Substitutions in a minibinder against a Streptomyces lectin domain protein

The target is a ricin-type beta-trefoil lectin domain protein from Streptomyces, or possibly one domain of it: MKLFNKTTSTIATGAMALALGFTAFGPTQPASASWPLIWHLKSATTGKCLQWNGVGKNVTFANCQKKYSQYWAAEGTKVASLANQLGGWCLSAPTRSEKAPLGTTCDKATVITMNDKRLNHTTYMSAPGKYFKTVSGKPLCGKRTSNTKYMQWKLTP

The starting design is a 63-residue minibinder with three helices: MIEDFELELLKPAIRWARKNGSHKAGITVEDLKAQADFFGNSISSEEAAELIARLDEMVEEDE

Folding the sequences together gives this model.
Amino acid sequence: MKLFNKTTSTIATGAMALALGFTAFGPTQPASASWPLIWHLKSATTGKCLQWNGVGKNVTFANCQKKYSQYWAAEGTKVASLANQLGGWCLSAPTRSEKAPLGTTCDKATVITMNDKRLNHTTYMSAPGKYFKTVSGKPLCGKRTSNTKYMQWKLTP
Amino acid sequence: MIEDFELELLKPAIRWARKNGSHKAGITVEDLKAQADFFGNSISSEEAAELIARLDEMVEEDE
Repeated sequence: MKLFNKTTSTIATGAMALALGFTAFGPTQPASASWPLIWHLKSATTGKCLQWNGVGKNVTFANCQKKYSQYWAAEGTKVASLANQLGGWCLSAPTRSEKAPLGTTCDKATVITMNDKRLNHTTYMSAPGKYFKTVSGKPLCGKRTSNTKYMQWKLTP
Repeated sequence: MIEDFELELLKPAIRWARKNGSHKAGITVEDLKAQADFFGNSISSEEAAELIARLDEMVEEDE
């Protein structure tokens, strides 16, 4: 039996580099990672982040914060929420058009397509027959908007 | 230096990678550094290697 006594996380190797160098490197992303990166899903028009609120609940906008319910990662063809640290909770489009996105279990979630999965790049998110969009400051899934900026998202820190 | 909360964010990602089979080669120093850099908290290769060893141990315990 091993006593798992903590406080070994205080190793400071002293070589610190601030990450501001990232801002200029949009097209020169790191090599493909062997596991999914974790990101916020930010609306291009509101600057707010998508937040998981529970299975069967609307996914909403909130001010971007470092909390599990606002972090997501790709899981195959679906987008999973870090609110479940063991996996299995996913972002989904609703069955009816012009309704809010939902939290679901991943087995019931819609496939979600992003046309650009590079970090900090503009992307469009869709599910079969529906586009993720911002309408009156709220996230919805439904028909395309004529001004495409309301369908634009970014995968951010 | 990566903050404790940011380390806690990495644990679910590791557990996912194991369960989904996307980590056959394991987590690399480069993967962990990329996530830390993205969060704005660069870590050294030595720090990353130490964290990977700890995370691999945690992954075995969860099994």

The site on the target is made mostly of loops. It includes a hydrophobic stretch from W35 to W39, the tyrosines Y68 and Y71, a loop spanning L82 to G88, and charged residues such as K66 and E75.

Every structure and outcome here is computed rather than measured, with each effect based on how a structure prediction model rates the interface. Each candidate is built on the best design so far, called the parent, and compared with it. The first parent is the starting design, which the model cannot place reliably on the target.

1. Q: Binder E6, in the first helix, has no dependable contacts. Could E to N at position 6 give the binder a tighter hold on the target? A: No, the predicted hold stays similar. Removing this negative charge leaves the placement uncertain, and the parent is kept.

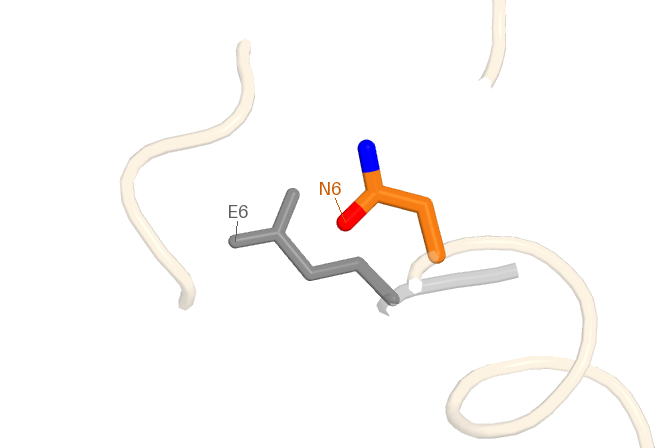
E to N at binder position 6, with the old binder laid onto the new pose, the old side chain gray and the new one orange; target residues, blue in close-ups, are too distant to be drawn. The close-ups each come from a single predicted structure, whose polar contacts are dashed; a bond that most other predictions lack is treated as absent in the text.

2. Q: Binder M1 and H23 lie in loops and F38 in the second helix, all without established partners. Is binding lost with M to W at position 1, H to Y at position 23 and F to Y at position 38? A: Yes, predicted binding declines. No reliable pose emerges, and this candidate alone cannot separate the three effects.

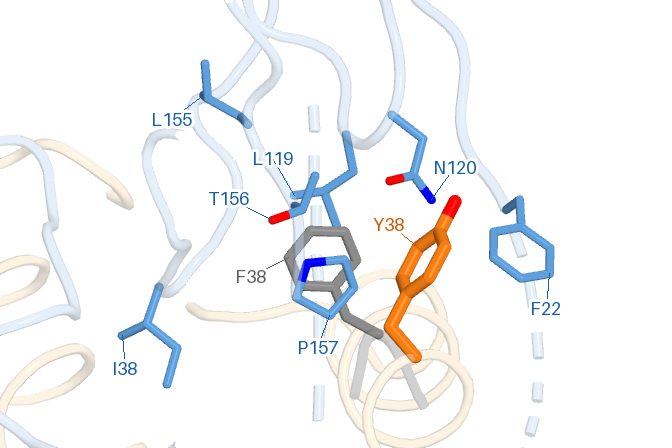
F to Y at binder position 38, with target residues including I38, L119 and P157.

3. Q: Binder D37, in the second helix, also lacks a known partner. Does D to E at position 37 leave binding intact? A: Yes, it is essentially untouched in the prediction. The longer side chain keeps the same charge, the pose remains unsettled, and D37 stays.

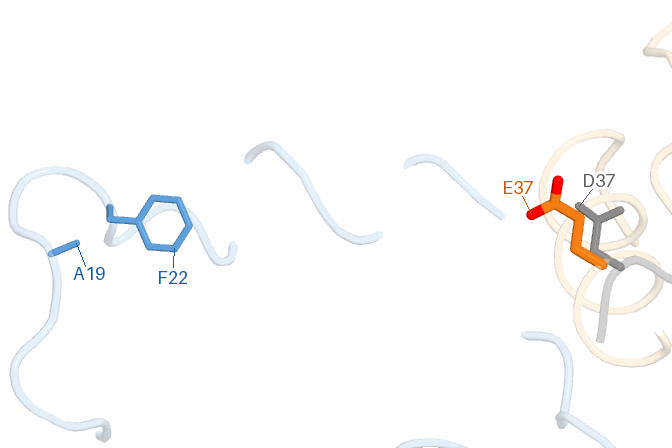
D to E at binder position 37, with target A19 and F22.

4. Q: Binder F38 has no trustworthy contacts in the parent. Does F to Y at position 38, on its own, leave the target bound more firmly? A: No, it is predicted to be bound less firmly. The added hydroxyl seems unwelcome and may have contributed to the decline in candidate 2, though the pose is too uncertain to show why.

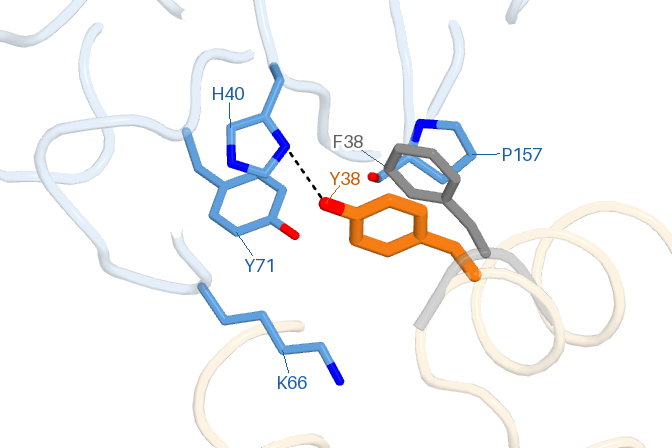
F to Y at binder position 38, the old binder laid onto the new pose, with target H40, K66, Y71 and P157.

5. Q: Binder L32 and F38 share the second helix, whose contacts are unresolved. Could L to Y at position 32 and F to V at position 38 tighten the hold? A: No, the modelled hold is looser. The binder still has no settled position, and either the new ring at 32 or the lost ring at 38 could be responsible.

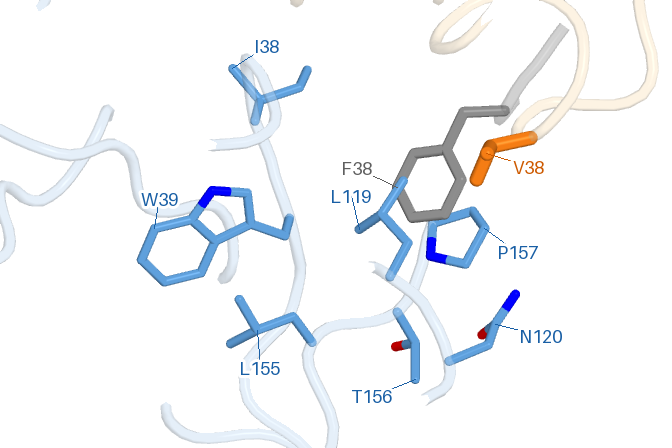
F to V at binder position 38, with target residues including I38, W39, L119 and P157.

6. Q: Binder F5 and R15 sit in the first helix, with no assignable contacts. Is binding lost with F to L at position 5 and R to Q at position 15? A: Yes, computed binding declines. An aromatic ring and a positive charge go together, and there is no dependable structure to explain the result.

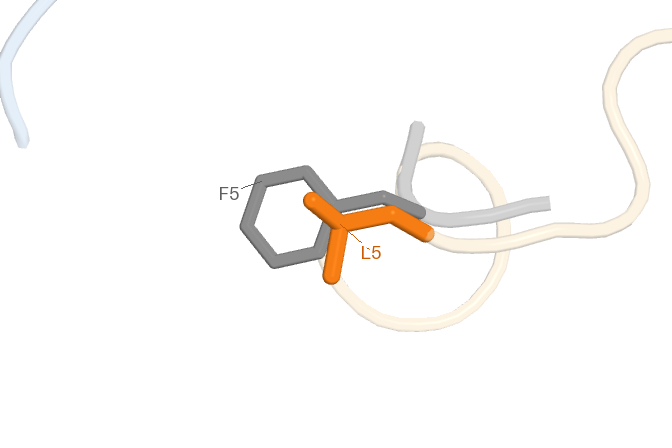
F to L at binder position 5, the old binder laid onto the new pose, with no target residue near enough to draw.

7. Q: Binder S42 is a loop residue without a defined partner. Does S to W at position 42 leave binding intact? A: No, it impairs predicted binding. The large ring fails to settle the binder on the target, and the cause of the decline is unclear.

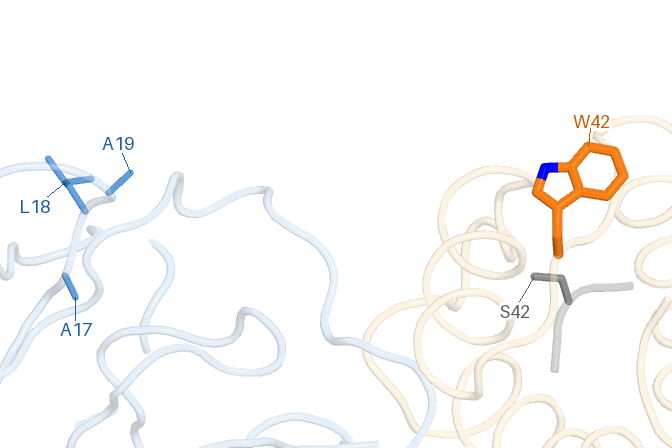
S to W at binder position 42, with target A17, L18 and A19.

8. Q: Binder E6 and E8 are first-helix residues with no reliable contacts. Is the target bound more firmly with E to R at position 6 and E to I at position 8? A: No, less firmly, the model predicts. The helix becomes less acidic, but the placement stays doubtful and neither substitution can be singled out.

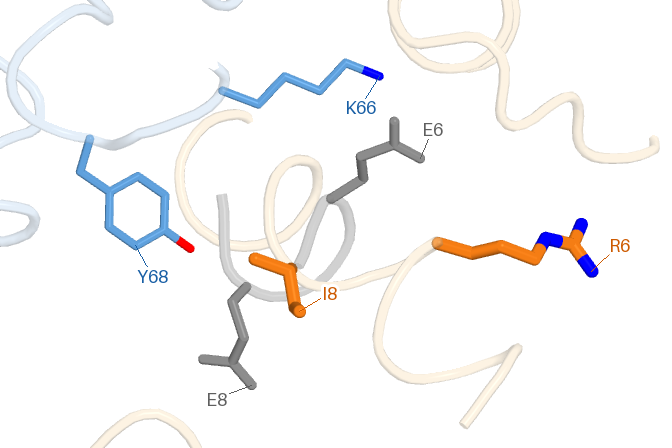
E to R at binder position 6 and E to I at position 8, with target K66 and Y68.

9. Q: Binder Q35, in the second helix, has no clear partner in the parent. Could Q to L at position 35 give a tighter hold? A: No, the predicted hold is looser. Leucine lacks the hydrogen-bonding amide, which may matter, although no convincing pose shows it. The starting design remains the parent.

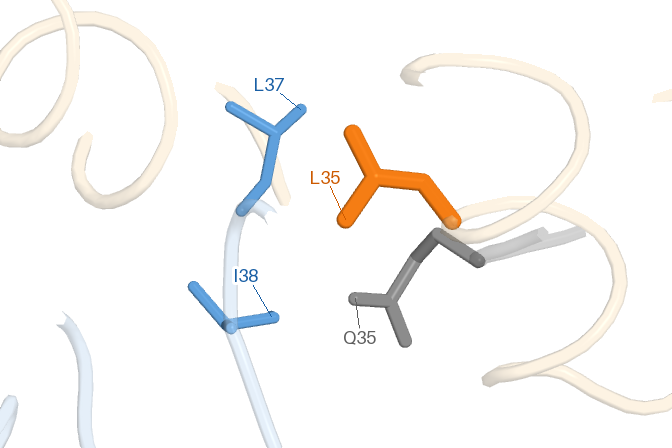
Q to L at binder position 35, the old binder laid onto the new pose, with target L37 and I38.

10. Q: Binder A13 is in the first helix, I27 in a loop and A34 in the second helix, none with defined contacts. Is binding lost with A to L at position 13, I to A at position 27 and A to V at position 34? A: No, predicted binding improves, and the binder now has a credible pose. L13 rests against target W35, P36 and I38, V34 meets target L37, and A27 makes no consistent contact. Larger nonpolar side chains plausibly cover this hydrophobic stretch better than alanines, though the credit belongs to the set. All three carry forward.

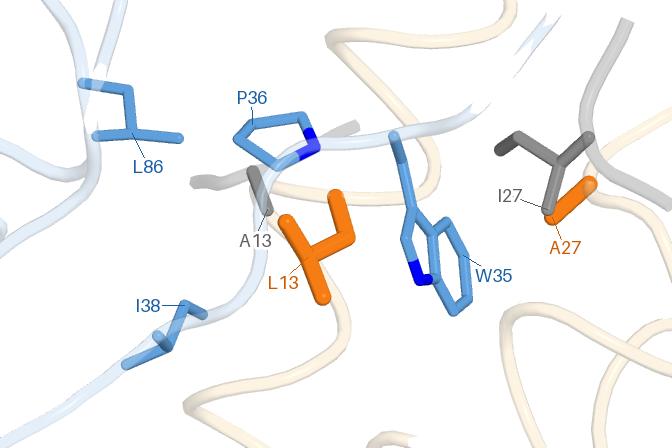
A to L at binder position 13 and I to A at position 27, with target W35, P36, I38 and L86.

11. Q: In the first helix, binder E8 makes a backbone hydrogen bond to target Y68, and P12 lies against target L82 and Q85. Do E to N at position 8 and P to G at position 12 leave binding intact? A: Yes, and they improve it in the prediction. N8 hydrogen-bonds to target Y68 and sits against it, while G12 only grazes target L82 and Q85 to G87. The pose shifts, bringing binder F5 onto target Y71 and binder L9 onto target I38 and L82. Binder R15 loses its hydrogen bond to target Q85, and binder W16 leaves target W35. Removing a proline may let the helix reseat itself, but the two effects cannot be separated. Both join the parent.

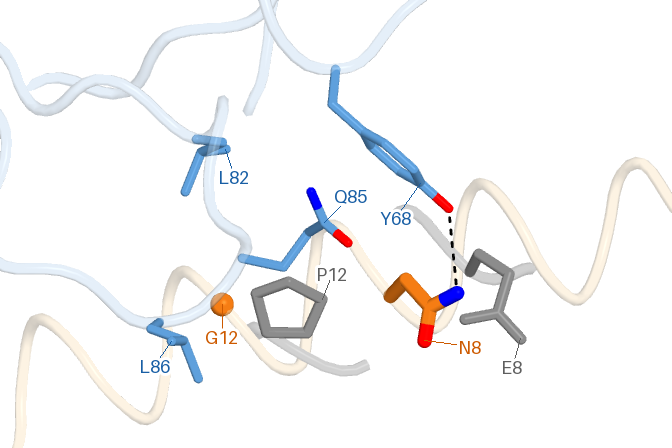
E to N at binder position 8 and P to G at position 12, with target Y68, L82, Q85 and L86.

12. Q: Binder Q35 now touches target L37 and I38 and hydrogen-bonds to the I38 backbone. Does Q to E at position 35 leave the target bound more firmly than the parent does? A: No, far less firmly in the model, and the pose becomes unreliable. Glutamate cannot donate a hydrogen bond as the amide can, and it would put a charge beside nonpolar residues. A need for the amide would also fit the earlier leucine result. Q35 stays.

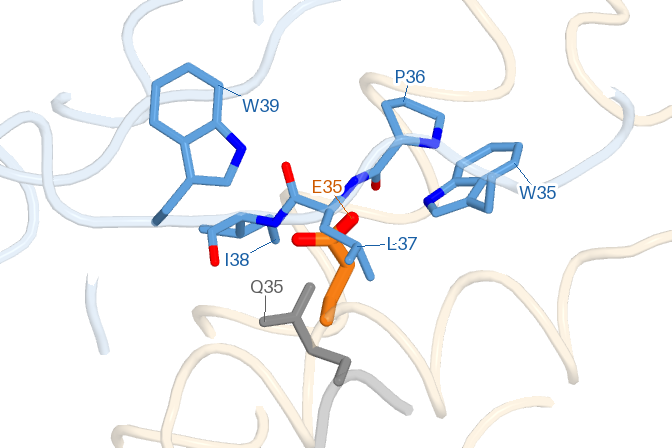
Q to E at binder position 35, the variant laid onto the earlier pose, with target W35 through W39.

13. Q: Binder L10, in the first helix, contacts target I38. Could L to F at position 10 give the binder a tighter hold? A: Yes, a tighter hold is predicted. F10 has the same partner, so the gain may come from the broader ring covering target I38 more fully. This candidate becomes the parent.

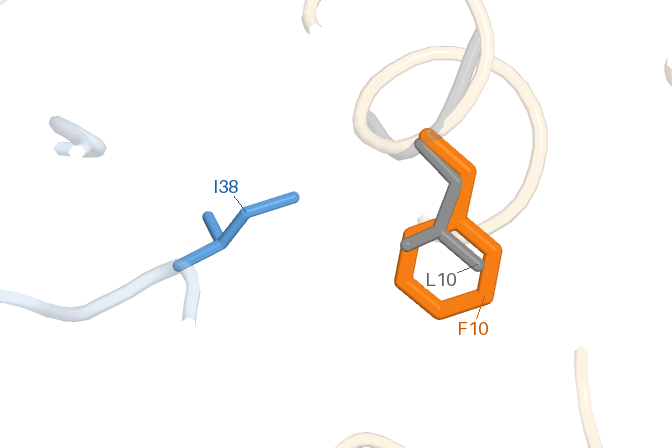
L to F at binder position 10, with target I38.

14. Q: Binder K24 sits in a loop and makes no lasting contact with the target. Is binding lost with K to M at position 24? A: Yes, modelled binding declines, even though M24 reaches target W35, P36 and E75. These contacts do not explain the loss, a reminder that touching more of the target need not help. K24 stays.

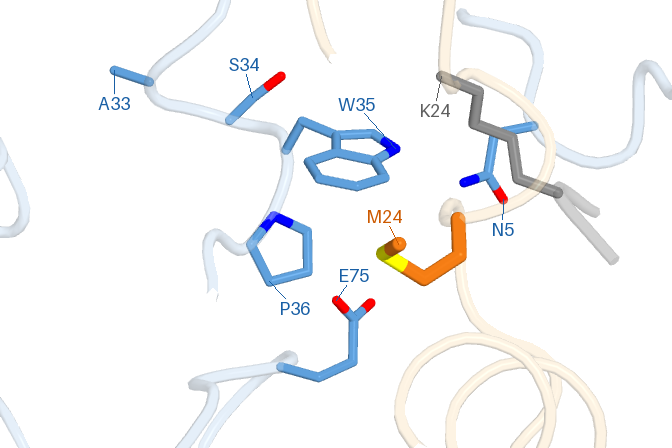
K to M at binder position 24, with target residues including W35, P36 and E75.

15. Q: Binder L9, in the first helix, nestles among target I38, Y68, Y71 and L82. Does L to A at position 9 leave binding intact? A: No, it severely impairs predicted binding, and the model can no longer place the binder with confidence. Alanine is probably too short to fill this hydrophobic pocket, and L9 is retained.

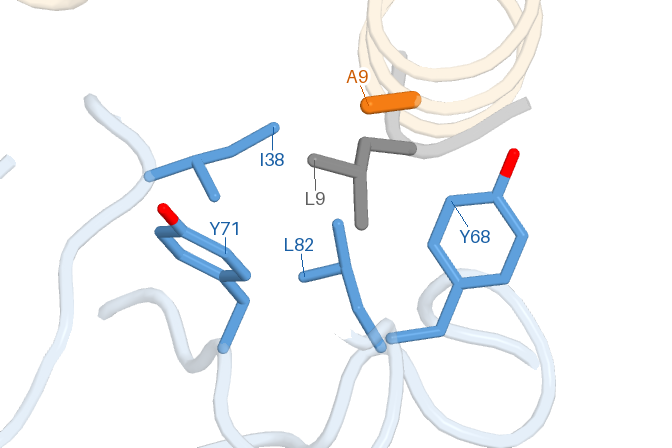
L to A at binder position 9, with target I38, Y68, Y71 and L82.

16. Q: Binder F39, in the second helix, presses against target I38, Y71 and P157. Is the target held more firmly with F to Y at position 39? A: No, it is expected to be held far less firmly. Y39 gains a hydrogen bond to the target's I38 backbone but keeps only P157 as a packing partner. Binder W16 also loses target C106, and binder V34 loses target L37. Accommodating the hydroxyl may pull the ring out of its nonpolar seat. F39 stays.

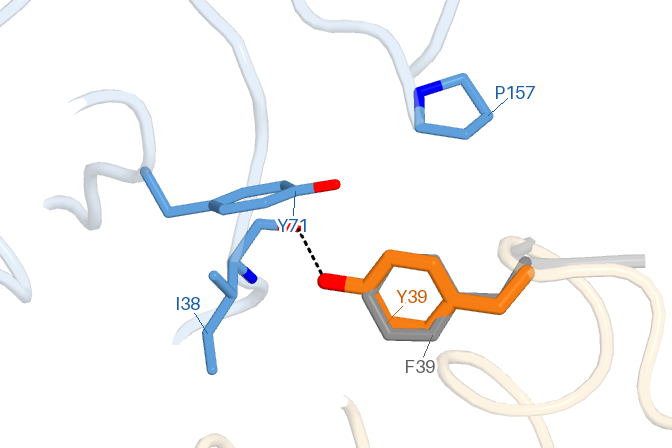
F to Y at binder position 39, the old binder laid onto the new pose, with target I38, Y71 and P157.

17. Q: Binder D62, in the third helix, leans on target L86. Could D to V at position 62 tighten the hold? A: No, the computed hold is far looser. V62 finds no steady partner and the pose shifts, separating binder N8 from target Q85 and binder W16 from target G88 and C106. Valine might seem a natural match for leucine, but the aspartate may help maintain the binder's orientation. The parent keeps it.

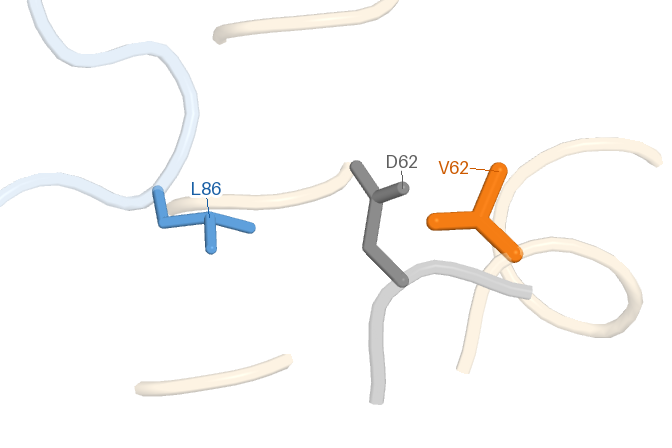
D to V at binder position 62, with target L86.

18. Q: Binder L9 occupies the pocket formed by target I38, Y68, Y71 and L82, while binder K24 has no regular partner. Is binding lost with L to F at position 9 and K to R at position 24? A: Yes, predicted binding declines sharply, and no reliable pose remains. Phenylalanine may be too bulky for a pocket where alanine seems too small, although the arginine could contribute. Neither is kept.

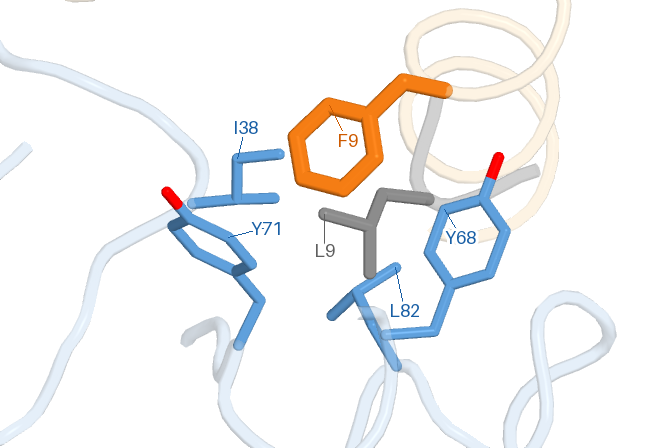
L to F at binder position 9, with target I38, Y68, Y71 and L82.

19. Q: Binder A27, in the loop between the first two helices, touches target W35 in the current parent. Does A to P at position 27 leave binding intact? A: Yes, and it greatly improves predicted binding. P27 keeps the W35 contact, binder L13 and A17 now reach target E75, and binder K11 hydrogen-bonds to the backbone of target Q85. Proline may stiffen the loop in a useful shape while presenting its ring to the tryptophan. The substitution is kept.

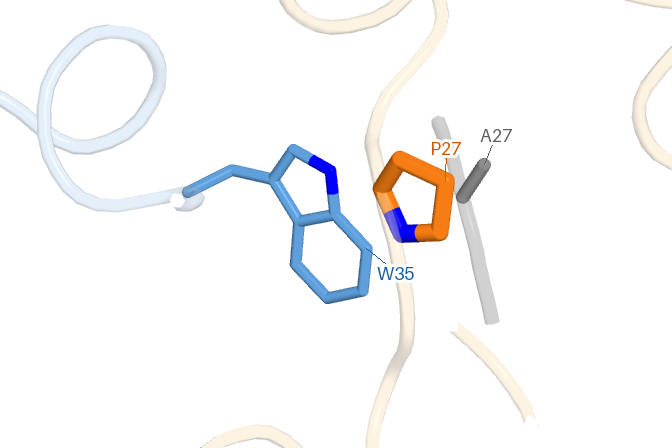
A to P at binder position 27, with target W35.

Candidate 19 is the best design overall, with a confidently modelled interface and far better predicted binding than the start. It carries the new residues N8, F10, G12, L13, P27 and V34: MIEDFELNLFKGLIRWARKNGSHKAGPTVEDLKVQADFFGNSISSEEAAELIARLDEMVEEDE

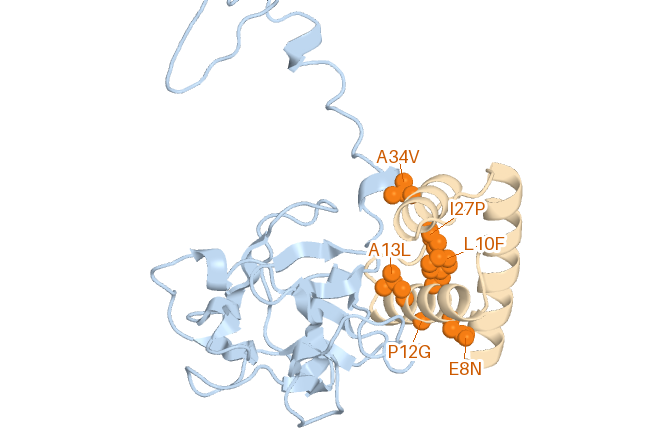
The whole final complex, with the target pale blue, the binder pale orange and side chains that differ from the start as orange spheres.

The predictions favor a binder that covers the target's W35 to I38 stretch with well-fitted nonpolar side chains. That means leucine at binder position 9, reaching into the pocket that target I38 forms with Y68, Y71 and L82, along with phenylalanine at 10 and 39 and proline at 27. Binder L13 and V34 extend this surface, though neither is tested alone, and binder F38 lies against target W39, L119, T156 and P157.

Among polar residues, the predictions favor glutamine at binder position 35, bonded to the target's I38 backbone, and aspartate at 62. Asparagine at 8, facing target Y68, is favored in combination with glycine at 12. The final model also has binder N20, S22 and H23 hydrogen-bonding to target E75, and binder E6 forming a salt bridge with target K66, but their individual worth in this pose is untested.

The predictions argue against shrinking binder position 9, and less certainly against enlarging it. They also disfavor a ring hydroxyl at 38 or 39, leucine or glutamate at 35, methionine at 24 and valine at 62. Added hydrophobic bulk appears to help only where it fits the target's surface and spares the contacts already there.